The starting design is a 126-residue nanobody that lays its CDR3 loop along a strand of its target, a CooT family nickel-binding protein from Chloroflexota, while CDR1 and CDR2 cover the surface beside it. All structures and binding effects described here come from prediction rather than measurement.

Target sequence: MCLSNIFYVDSNGQQQEVMRDVAWMEAHDNGFLFVGLLGEQKFVQGEVRTIDFMDKHSVVLGVNIARHEQVSHASF

Starting nanobody: DVQLVESGGGLVQAGGSLRVSCAASGRTSSIGFMGWFRQAPGKEREFVAAIRWNGDLTYYADSVKGRFTISRDSAKNTVYLQMNSLKPEDTAVYYCAAILQRPVMTLTDAGSYDYWGQGTQVTVSS

Here is the predicted structure of the unmutated complex.
């Protein structure tokens, strides 16, 4: 049985591992409660970006990434 | 700054009940979660329960689940821990703590909490 690891992507697009071996995930308002196999509990504010069930066994969370200034523009 | 003051500790017989309180003051709007921790003599401080400051989310350590209830009175900025079916192993100093609002809040790690009360002694006699 492969347990999932939780990652968080900040506004700069940097991904950090925030929790390993997660046994439980529960949605609450603007975030999620995660419960680890050894009893660790974390609340992560954000939205689900990806869930990889097969390869990485991971959940990636984040907030809307601040839009970077673009150097080119599309015309209508 | 947040200030936390616990009260309600005391001596109680095994099987009895006790409620401890934590009054928060200061910049309480910055709080994400409130937690209760306890420390028995010669042991590390351990997580007991947590409650979301602006919501109904609660969570408990397995050792107290079903016996303890964390609640809050938002009008009084006060969090309670109702402790039922008390056992001698529940004897400890109970600490209230606050974790400031942030993207990731670790509820079960004492090192993640930003403000602490001074503690209140709970003693359960057999």
């Amino acid at each position: 049985m492969c347990l999932s690891n939780i990652f968080y992507v900040d506004s700069n697009g940097q991904q950090q591992e925030v929790m390993r071996d997660v046994a439980w995930m529960e949605a609450h308002d603007n975030g999620f409660l995660f419960v680890g196999l050894l009893g660790e509990q974390k609340f992560v504010q954000g939205e689900v970006r990806t869930i990889d069930f097969m390869d990485k066994h991971s959940v990636v969370l984040g907030v809307n990434i601040a839009r970077h200034e673009q150097v080119s523009h599309a015309s209508f | 700054d947040v200030q936390l003051v616990e009260s309600g500790g005391g001596l109680v017989q095994a099987g009895g009940s006790l409620r401890v309180s934590c009054a928060a003051s200061g910049r309480t709007s910055s709080i994400g979660f409130m937690g209760w921790f306890r420390q028995a003599p010669g042991k590390e401080r351990e997580f007991v329960a947590a409650i979301r400051w602006n919501g109904d989310l609660t969570y408990y350590a397995d050792s107290v689940k079903g016996r303890f209830t964390i609640s809050r009175d938002s009008a009084k900025n006060t969090v309670y821990l109702q402790m039922n079916s008390l056992k001698p192993e529940d004897t400890a100093v109970y600490y209230c703590a606050a974790i400031l609002q942030r993207p990731v809040m670790t509820l079960t790690d004492a090192g993640s909490y930003d403000y602490w009360g001074q503690g209140t002694q709970v003693t359960v006699s057999s």

Numbering is sequential along each chain and follows no antibody scheme. In CDR3, Pro103, Met105 and Leu107 form backbone-to-backbone hydrogen bonds with the target's Gln45, Phe43 and Gln41, respectively. The binder's Phe33 in CDR1, with Arg52 and Leu57 in CDR2, gathers around the ring of target Phe43. Arg52 also reaches a target loop, forming a salt bridge with Asp29 and a hydrogen bond to Asn30. This design is the first reference, meaning the best so far, from which each candidate is made and against which it is judged.

The first candidate, Val104Ser in CDR3, is expected to hurt binding. Valine rests against target Val18 and Val44, whereas the smaller, polar serine only grazes them, probably leaving a hydrophobic patch poorly covered. Contacts elsewhere also go, including the salt bridge from binder Arg52 to target Asp29.

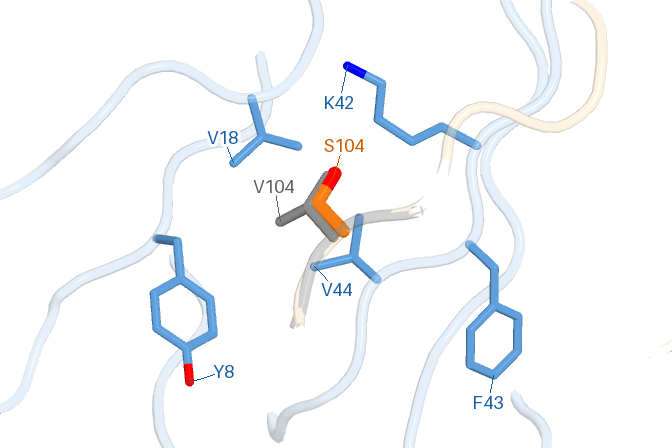
Val104Ser beside target Val18 and Val44, with the old side chain gray, the new one orange and target residues blue. These views use one predicted model apiece and draw its polar contacts as dashes; the text counts only contacts that most of the models share.

Arg102Asp and Leu107Glu, both in CDR3, are together expected to hurt badly. In the reference, these positions make backbone hydrogen bonds to target Gln45 and Gln41, and the leucine also leans on Gln41. The candidate cannot be placed reliably on the target, so there are no new contacts to interpret, and neither acidic swap can be singled out.

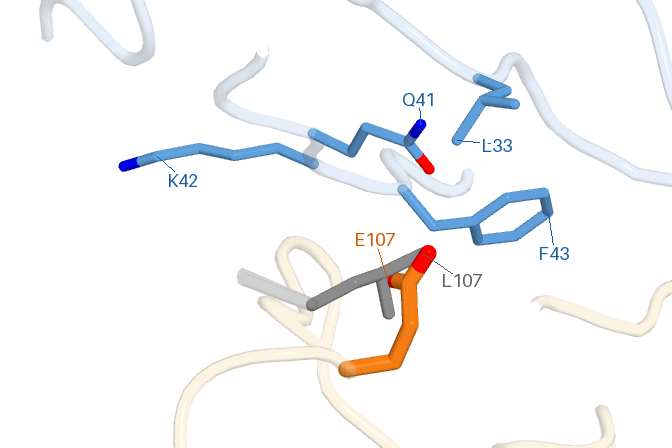
Leu107Glu with target Leu33, Gln41, Lys42 and Phe43.

Combining Tyr59Phe in CDR2 with Pro103Thr in CDR3 is expected to help. Without its hydroxyl, the ring at 59 still touches target Leu33 but leaves Val35 and Gln41. Threonine keeps both the contact with target Tyr8 and the backbone bond to Gln45. It generally suits an extended strand better than proline, which may matter here, but the contacts show no clear gain and the swaps are not separated. This candidate becomes the reference.

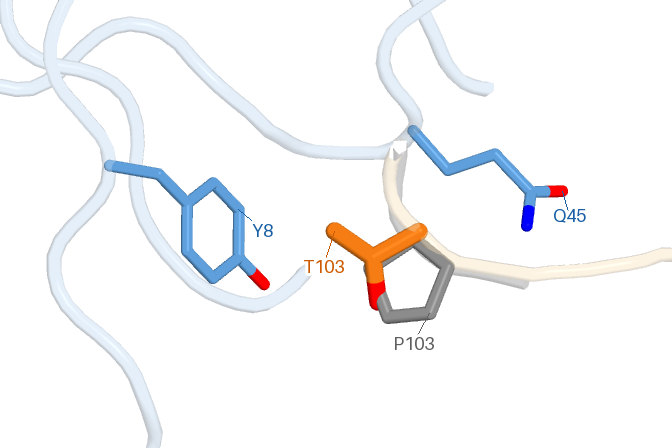
Pro103Thr next to target Tyr8 and Gln45.

The adjacent CDR3 swaps Val104Tyr and Met105Tyr are expected to hurt. Tyr104 still meets target Val18 and Val44, and Tyr105 keeps the backbone bond to target Phe43, but the methionine's contact with Gln45 disappears. Two bulky rings may fit poorly along this strand, even though CDR2 gains some contacts.

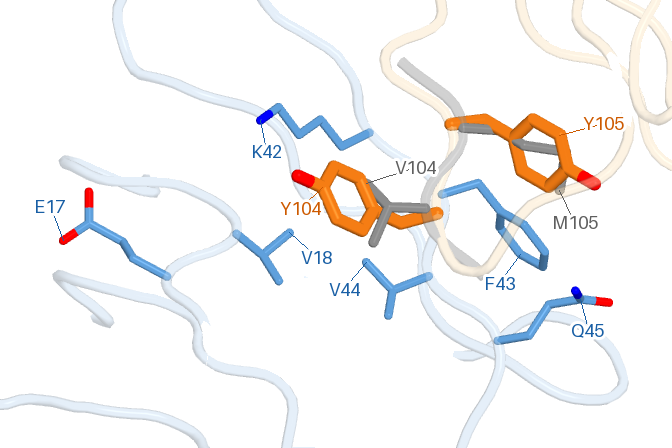
Val104Tyr and Met105Tyr among target Val18, Phe43, Val44 and Gln45.

Val104Ile is expected to make little difference. Isoleucine covers target Val18 and Val44 just as valine does, suggesting that the patch accepts either branched hydrophobic residue and gains nothing from the extra carbon. The reference keeps valine.

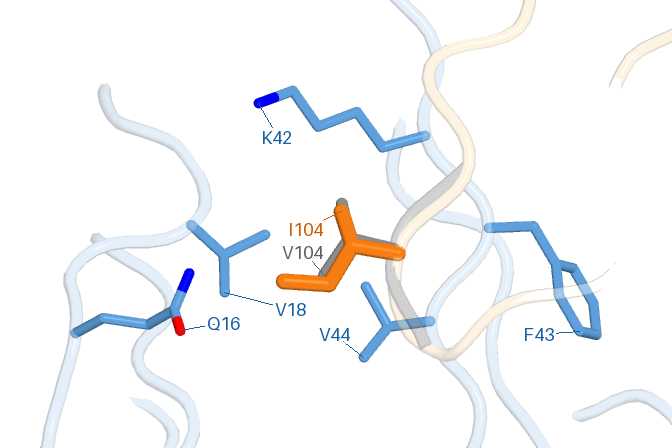
Val104Ile near target Gln16, Val18 and Val44.

Pairing Arg52Thr in CDR2 with Gln101Tyr in CDR3 is expected to hurt. The short threonine has no lasting contact with the target, where arginine reaches Asp29, Asn30 and Phe43. Tyr101 lies against target Gln45 and hydrogen-bonds to it, while the reference's glutamine only brushes it. The loss at 52 plausibly outweighs that gain.

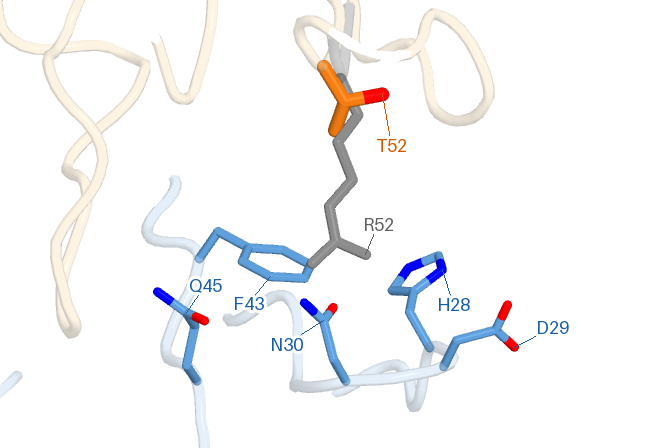
Arg52Thr with target Asp29, Asn30 and Phe43.

In CDR3, Arg102Ile with Thr103Gly is expected to hurt greatly. Both positions keep their backbone bonds to target Gln45, but glycine has no side chain to set against target Tyr8, which binder Val104 now touches instead. Glycine may also loosen the paired strand, although losing the charged arginine could contribute as well.

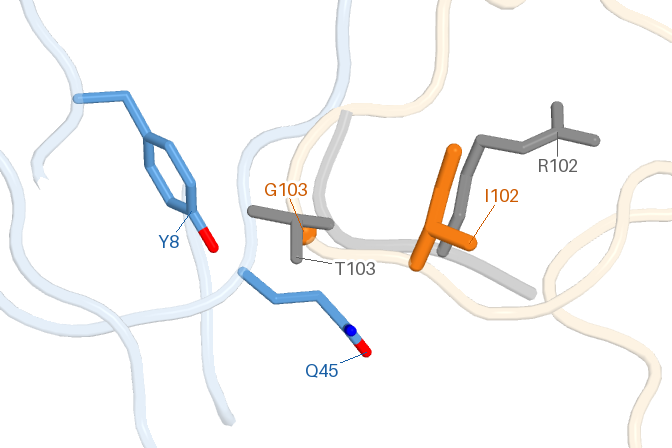
Arg102Ile and Thr103Gly alongside target Tyr8 and Gln45.

On its own, Leu57Phe in CDR2 is expected to hurt. Leucine touches target His28 and Phe43, while phenylalanine keeps His28 and trades Phe43 for Leu33. Hydrophobicity alone seems insufficient here, perhaps because a flat, rigid ring cannot settle against target Phe43 as leucine does.

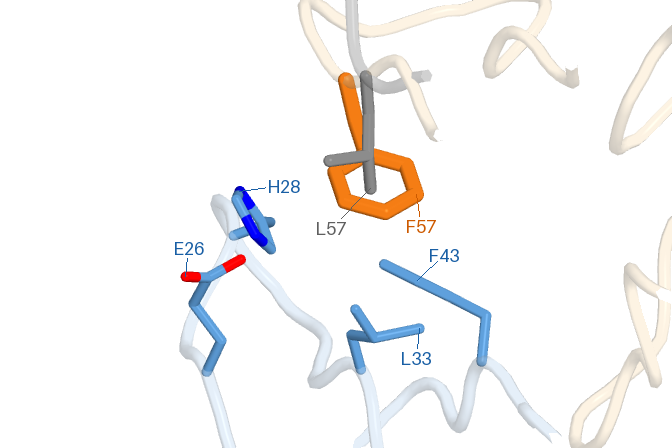
Leu57Phe among target His28, Leu33 and Phe43.

The candidate carrying Phe59Met in CDR2 and Leu107Phe in CDR3 is expected to help. Met59 only skims target Leu33 and Gln41, where the previous ring sits against Leu33. Phe107 gives up the backbone bond to target Gln41 but spreads over Leu33, Gln41, Lys42 and Phe43. Binder Leu57 also gains target Leu33, and binder Arg52 bonds to the backbone of target Asp29. This comparison alone cannot divide the credit, and both swaps enter the reference.

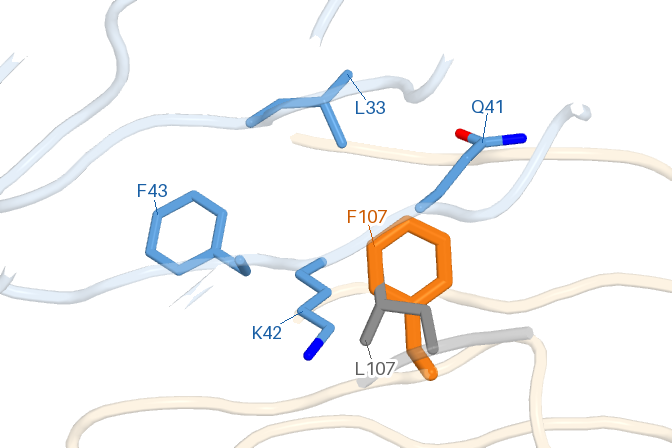
Leu107Phe beside target Leu33, Gln41, Lys42 and Phe43.

Phe33Trp in CDR1, joined by Arg102Asn in CDR3, is expected to hurt. Tryptophan still meets target Phe43, and asparagine preserves the backbone bond to target Gln45. The contacts do not explain the decline, which could come from either the larger ring or the lost charge.

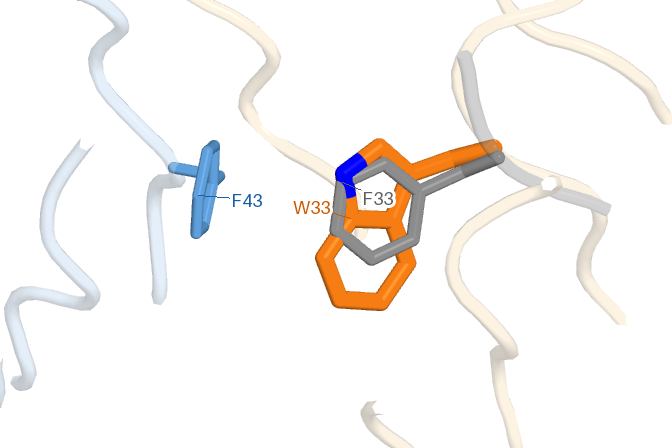
Phe33Trp next to target Phe43.

With Thr106Trp in CDR3, binding is expected to stay about level. Tryptophan keeps the contact with target Lys42 and extends to Glu40, and binder Phe107 picks up the backbone bond to target Gln41. These added contacts bring no clear predicted benefit, so Thr106 stays.

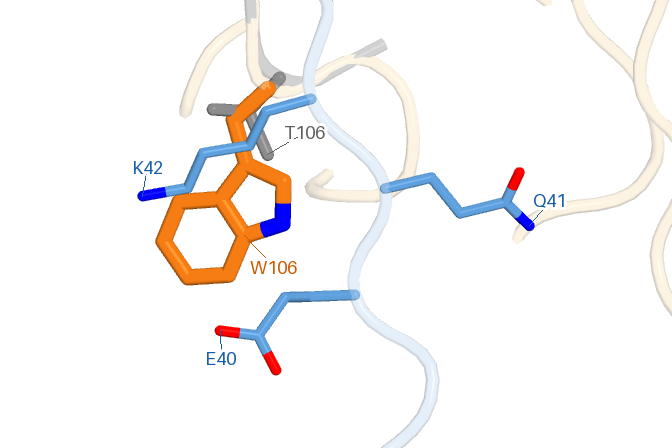
Thr106Trp along target Glu40, Gln41 and Lys42.

Arg52Phe and Thr103Gly together are expected to hurt severely. Phenylalanine touches target Asn30, Phe43 and Gln45 but cannot replace arginine's hydrogen bond to the Asp29 backbone, and binder Asp56 now lies close to that like-charged target residue. Glycine again loses target Tyr8. Both candidates containing Gly103 fall far behind, which casts suspicion on it without isolating it.

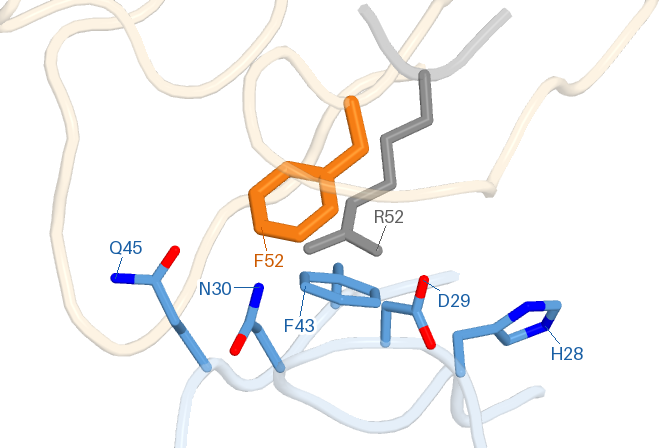
Arg52Phe among target Asp29, Asn30, Phe43 and Gln45.

Within CDR2, Arg52Lys plus Asp56His is expected to hurt. Lysine keeps the positive charge and the contact with target Phe43, but bonds to Asn30 instead of the Asp29 backbone. In the reference, binder Asp56 rests on target His28 and also bonds to the Asp29 backbone, whereas histidine finds no stable partner. A looser hold on this target loop is a likely cause.

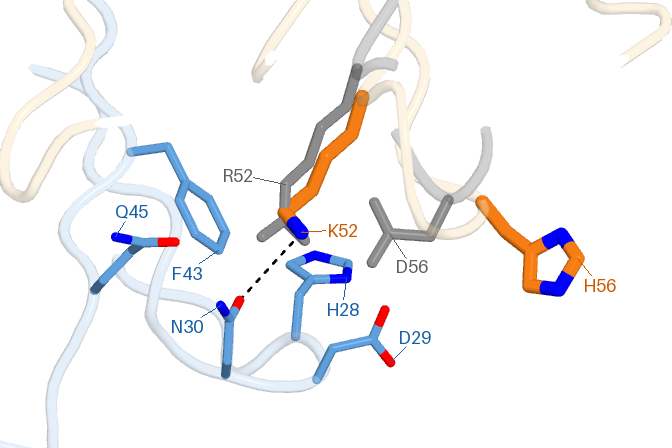
Arg52Lys and Asp56His near target His28, Asp29, Asn30 and Phe43.

Arg52His, paired with the same Asp56His, is also expected to hurt. His52 hydrogen-bonds to target Asp29 and touches Phe43, while His56 bonds to Asp29 through its own backbone and lacks aspartate's contact with target His28. Since the loop is still engaged, the reach and geometry of the arginine and aspartate may matter more than simply having hydrogen bonds.

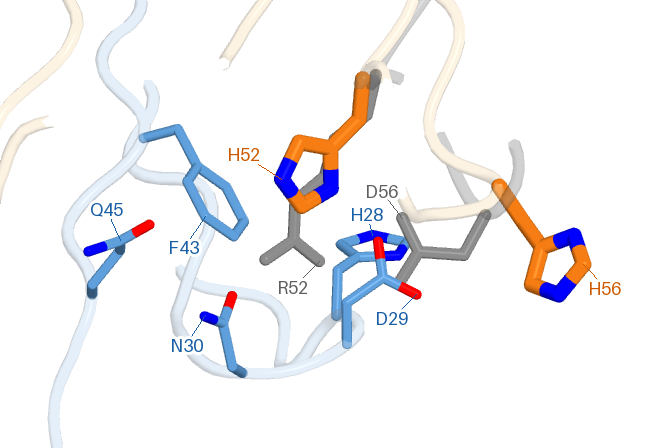
Arg52His and Asp56His with target His28, Asp29 and Phe43.

Making Leu57Asn in CDR2 along with Arg102Met in CDR3 is expected to hurt a great deal. Asparagine hydrogen-bonds to target His28 but abandons Leu33 and Phe43, the nonpolar surface that leucine covers. Met102 loses the backbone bond to target Gln45, and binder Met105 slips off that residue too. The cost may therefore arise in both loops.

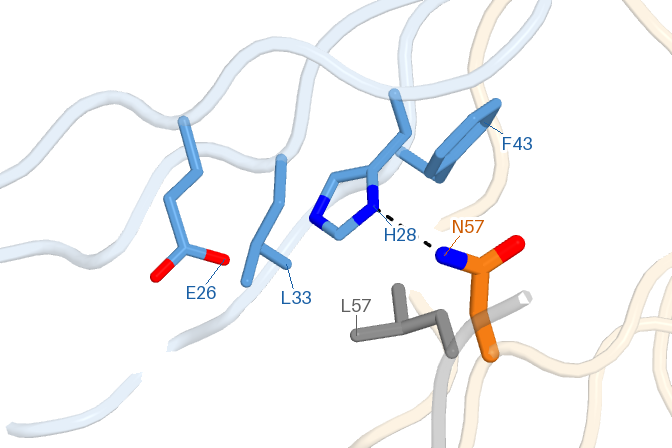
Leu57Asn beside target His28, Leu33 and Phe43.

Phe107Leu, a return to the starting residue in CDR3, is expected to help. Leucine touches less of the target but restores the backbone bond with Gln41, suggesting that strand pairing is worth more here than broad aromatic contact. This candidate becomes the reference. It differs from the earlier Phe59 reference only by Met59, which points to methionine as the useful half of the Phe59Met and Leu107Phe pair.

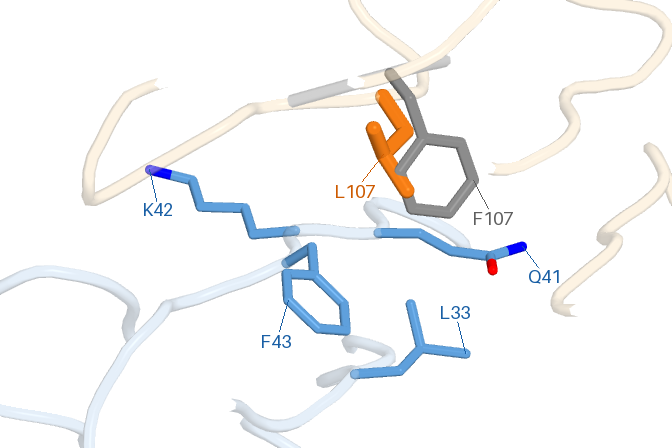
Phe107Leu with target Leu33, Gln41, Lys42 and Phe43.

The combination of Leu57Gln in CDR2 and Thr106Asp in CDR3 is expected to hurt. Asp106 adds a salt bridge to its contact with target Lys42, but Gln57 holds only target His28, letting go of Leu33 and Phe43. Binder Arg52 shifts its hydrogen bond from target Asp29 to Asn30, and binder Met105 loses target Gln45. The new charge pair apparently cannot offset these changes.

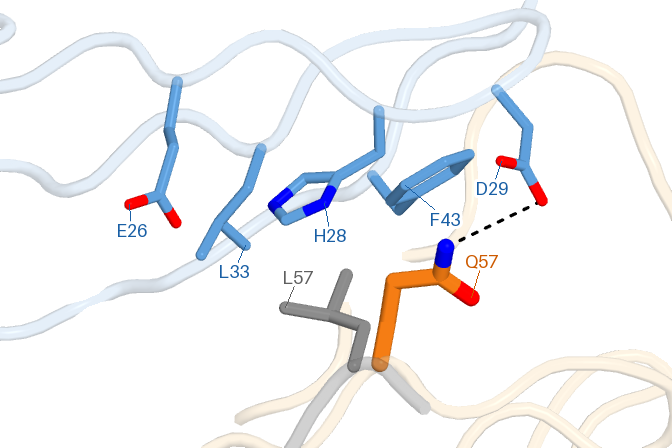
Leu57Gln among target His28, Asp29, Leu33 and Phe43.

The best design overall is the Phe107Leu candidate. It differs from the start only by Tyr59Met and Pro103Thr, yet it is predicted to bind far better, and its interface is modelled with confidence.

Final nanobody: DVQLVESGGGLVQAGGSLRVSCAASGRTSSIGFMGWFRQAPGKEREFVAAIRWNGDLTMYADSVKGRFTISRDSAKNTVYLQMNSLKPEDTAVYYCAAILQRTVMTLTDAGSYDYWGQGTQVTVSS

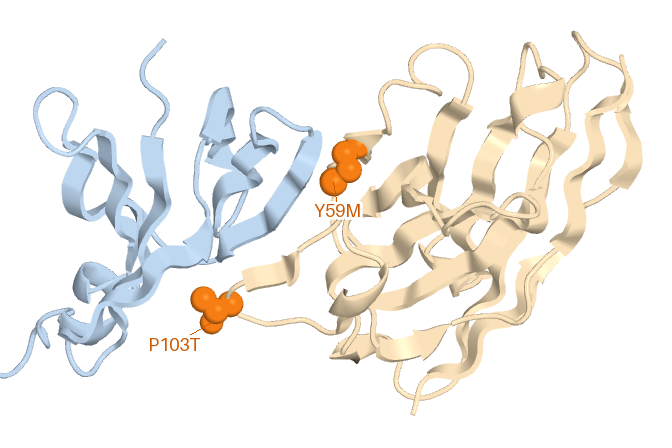
The whole final complex, with the target pale blue, the binder pale orange and the changed side chains, Met59 and Thr103, as orange spheres.

The predictions favor a binder that pairs with the target strand from Gln41 to Gln45 through the backbone of binder positions 103, 105 and 107. Along that stretch they favor threonine at 103 against target Tyr8, valine or isoleucine at 104 over target Val18 and Val44, and leucine rather than phenylalanine at 107. Binder Arg102 and Met105 are best kept, although they are only ever changed alongside other swaps, while position 106 accepts threonine or tryptophan.

Beside the strand, the predictions favor enclosing target Phe43 with binder Phe33, Arg52 and an aliphatic Leu57, and holding the target's Asp29 loop with binder Arg52 and Asp56. Flexible methionine is preferred at 59, though its modest contacts do not reveal why. Serine at 104 and phenylalanine at 57 are to be avoided, as, on the less certain evidence of paired swaps, are glycine at 103, polar residues at 57, tyrosines at 104 and 105, and acids at 102 and 107. Added bulk or a new salt bridge is not expected to help when backbone pairing or hydrophobic cover is lost along with it.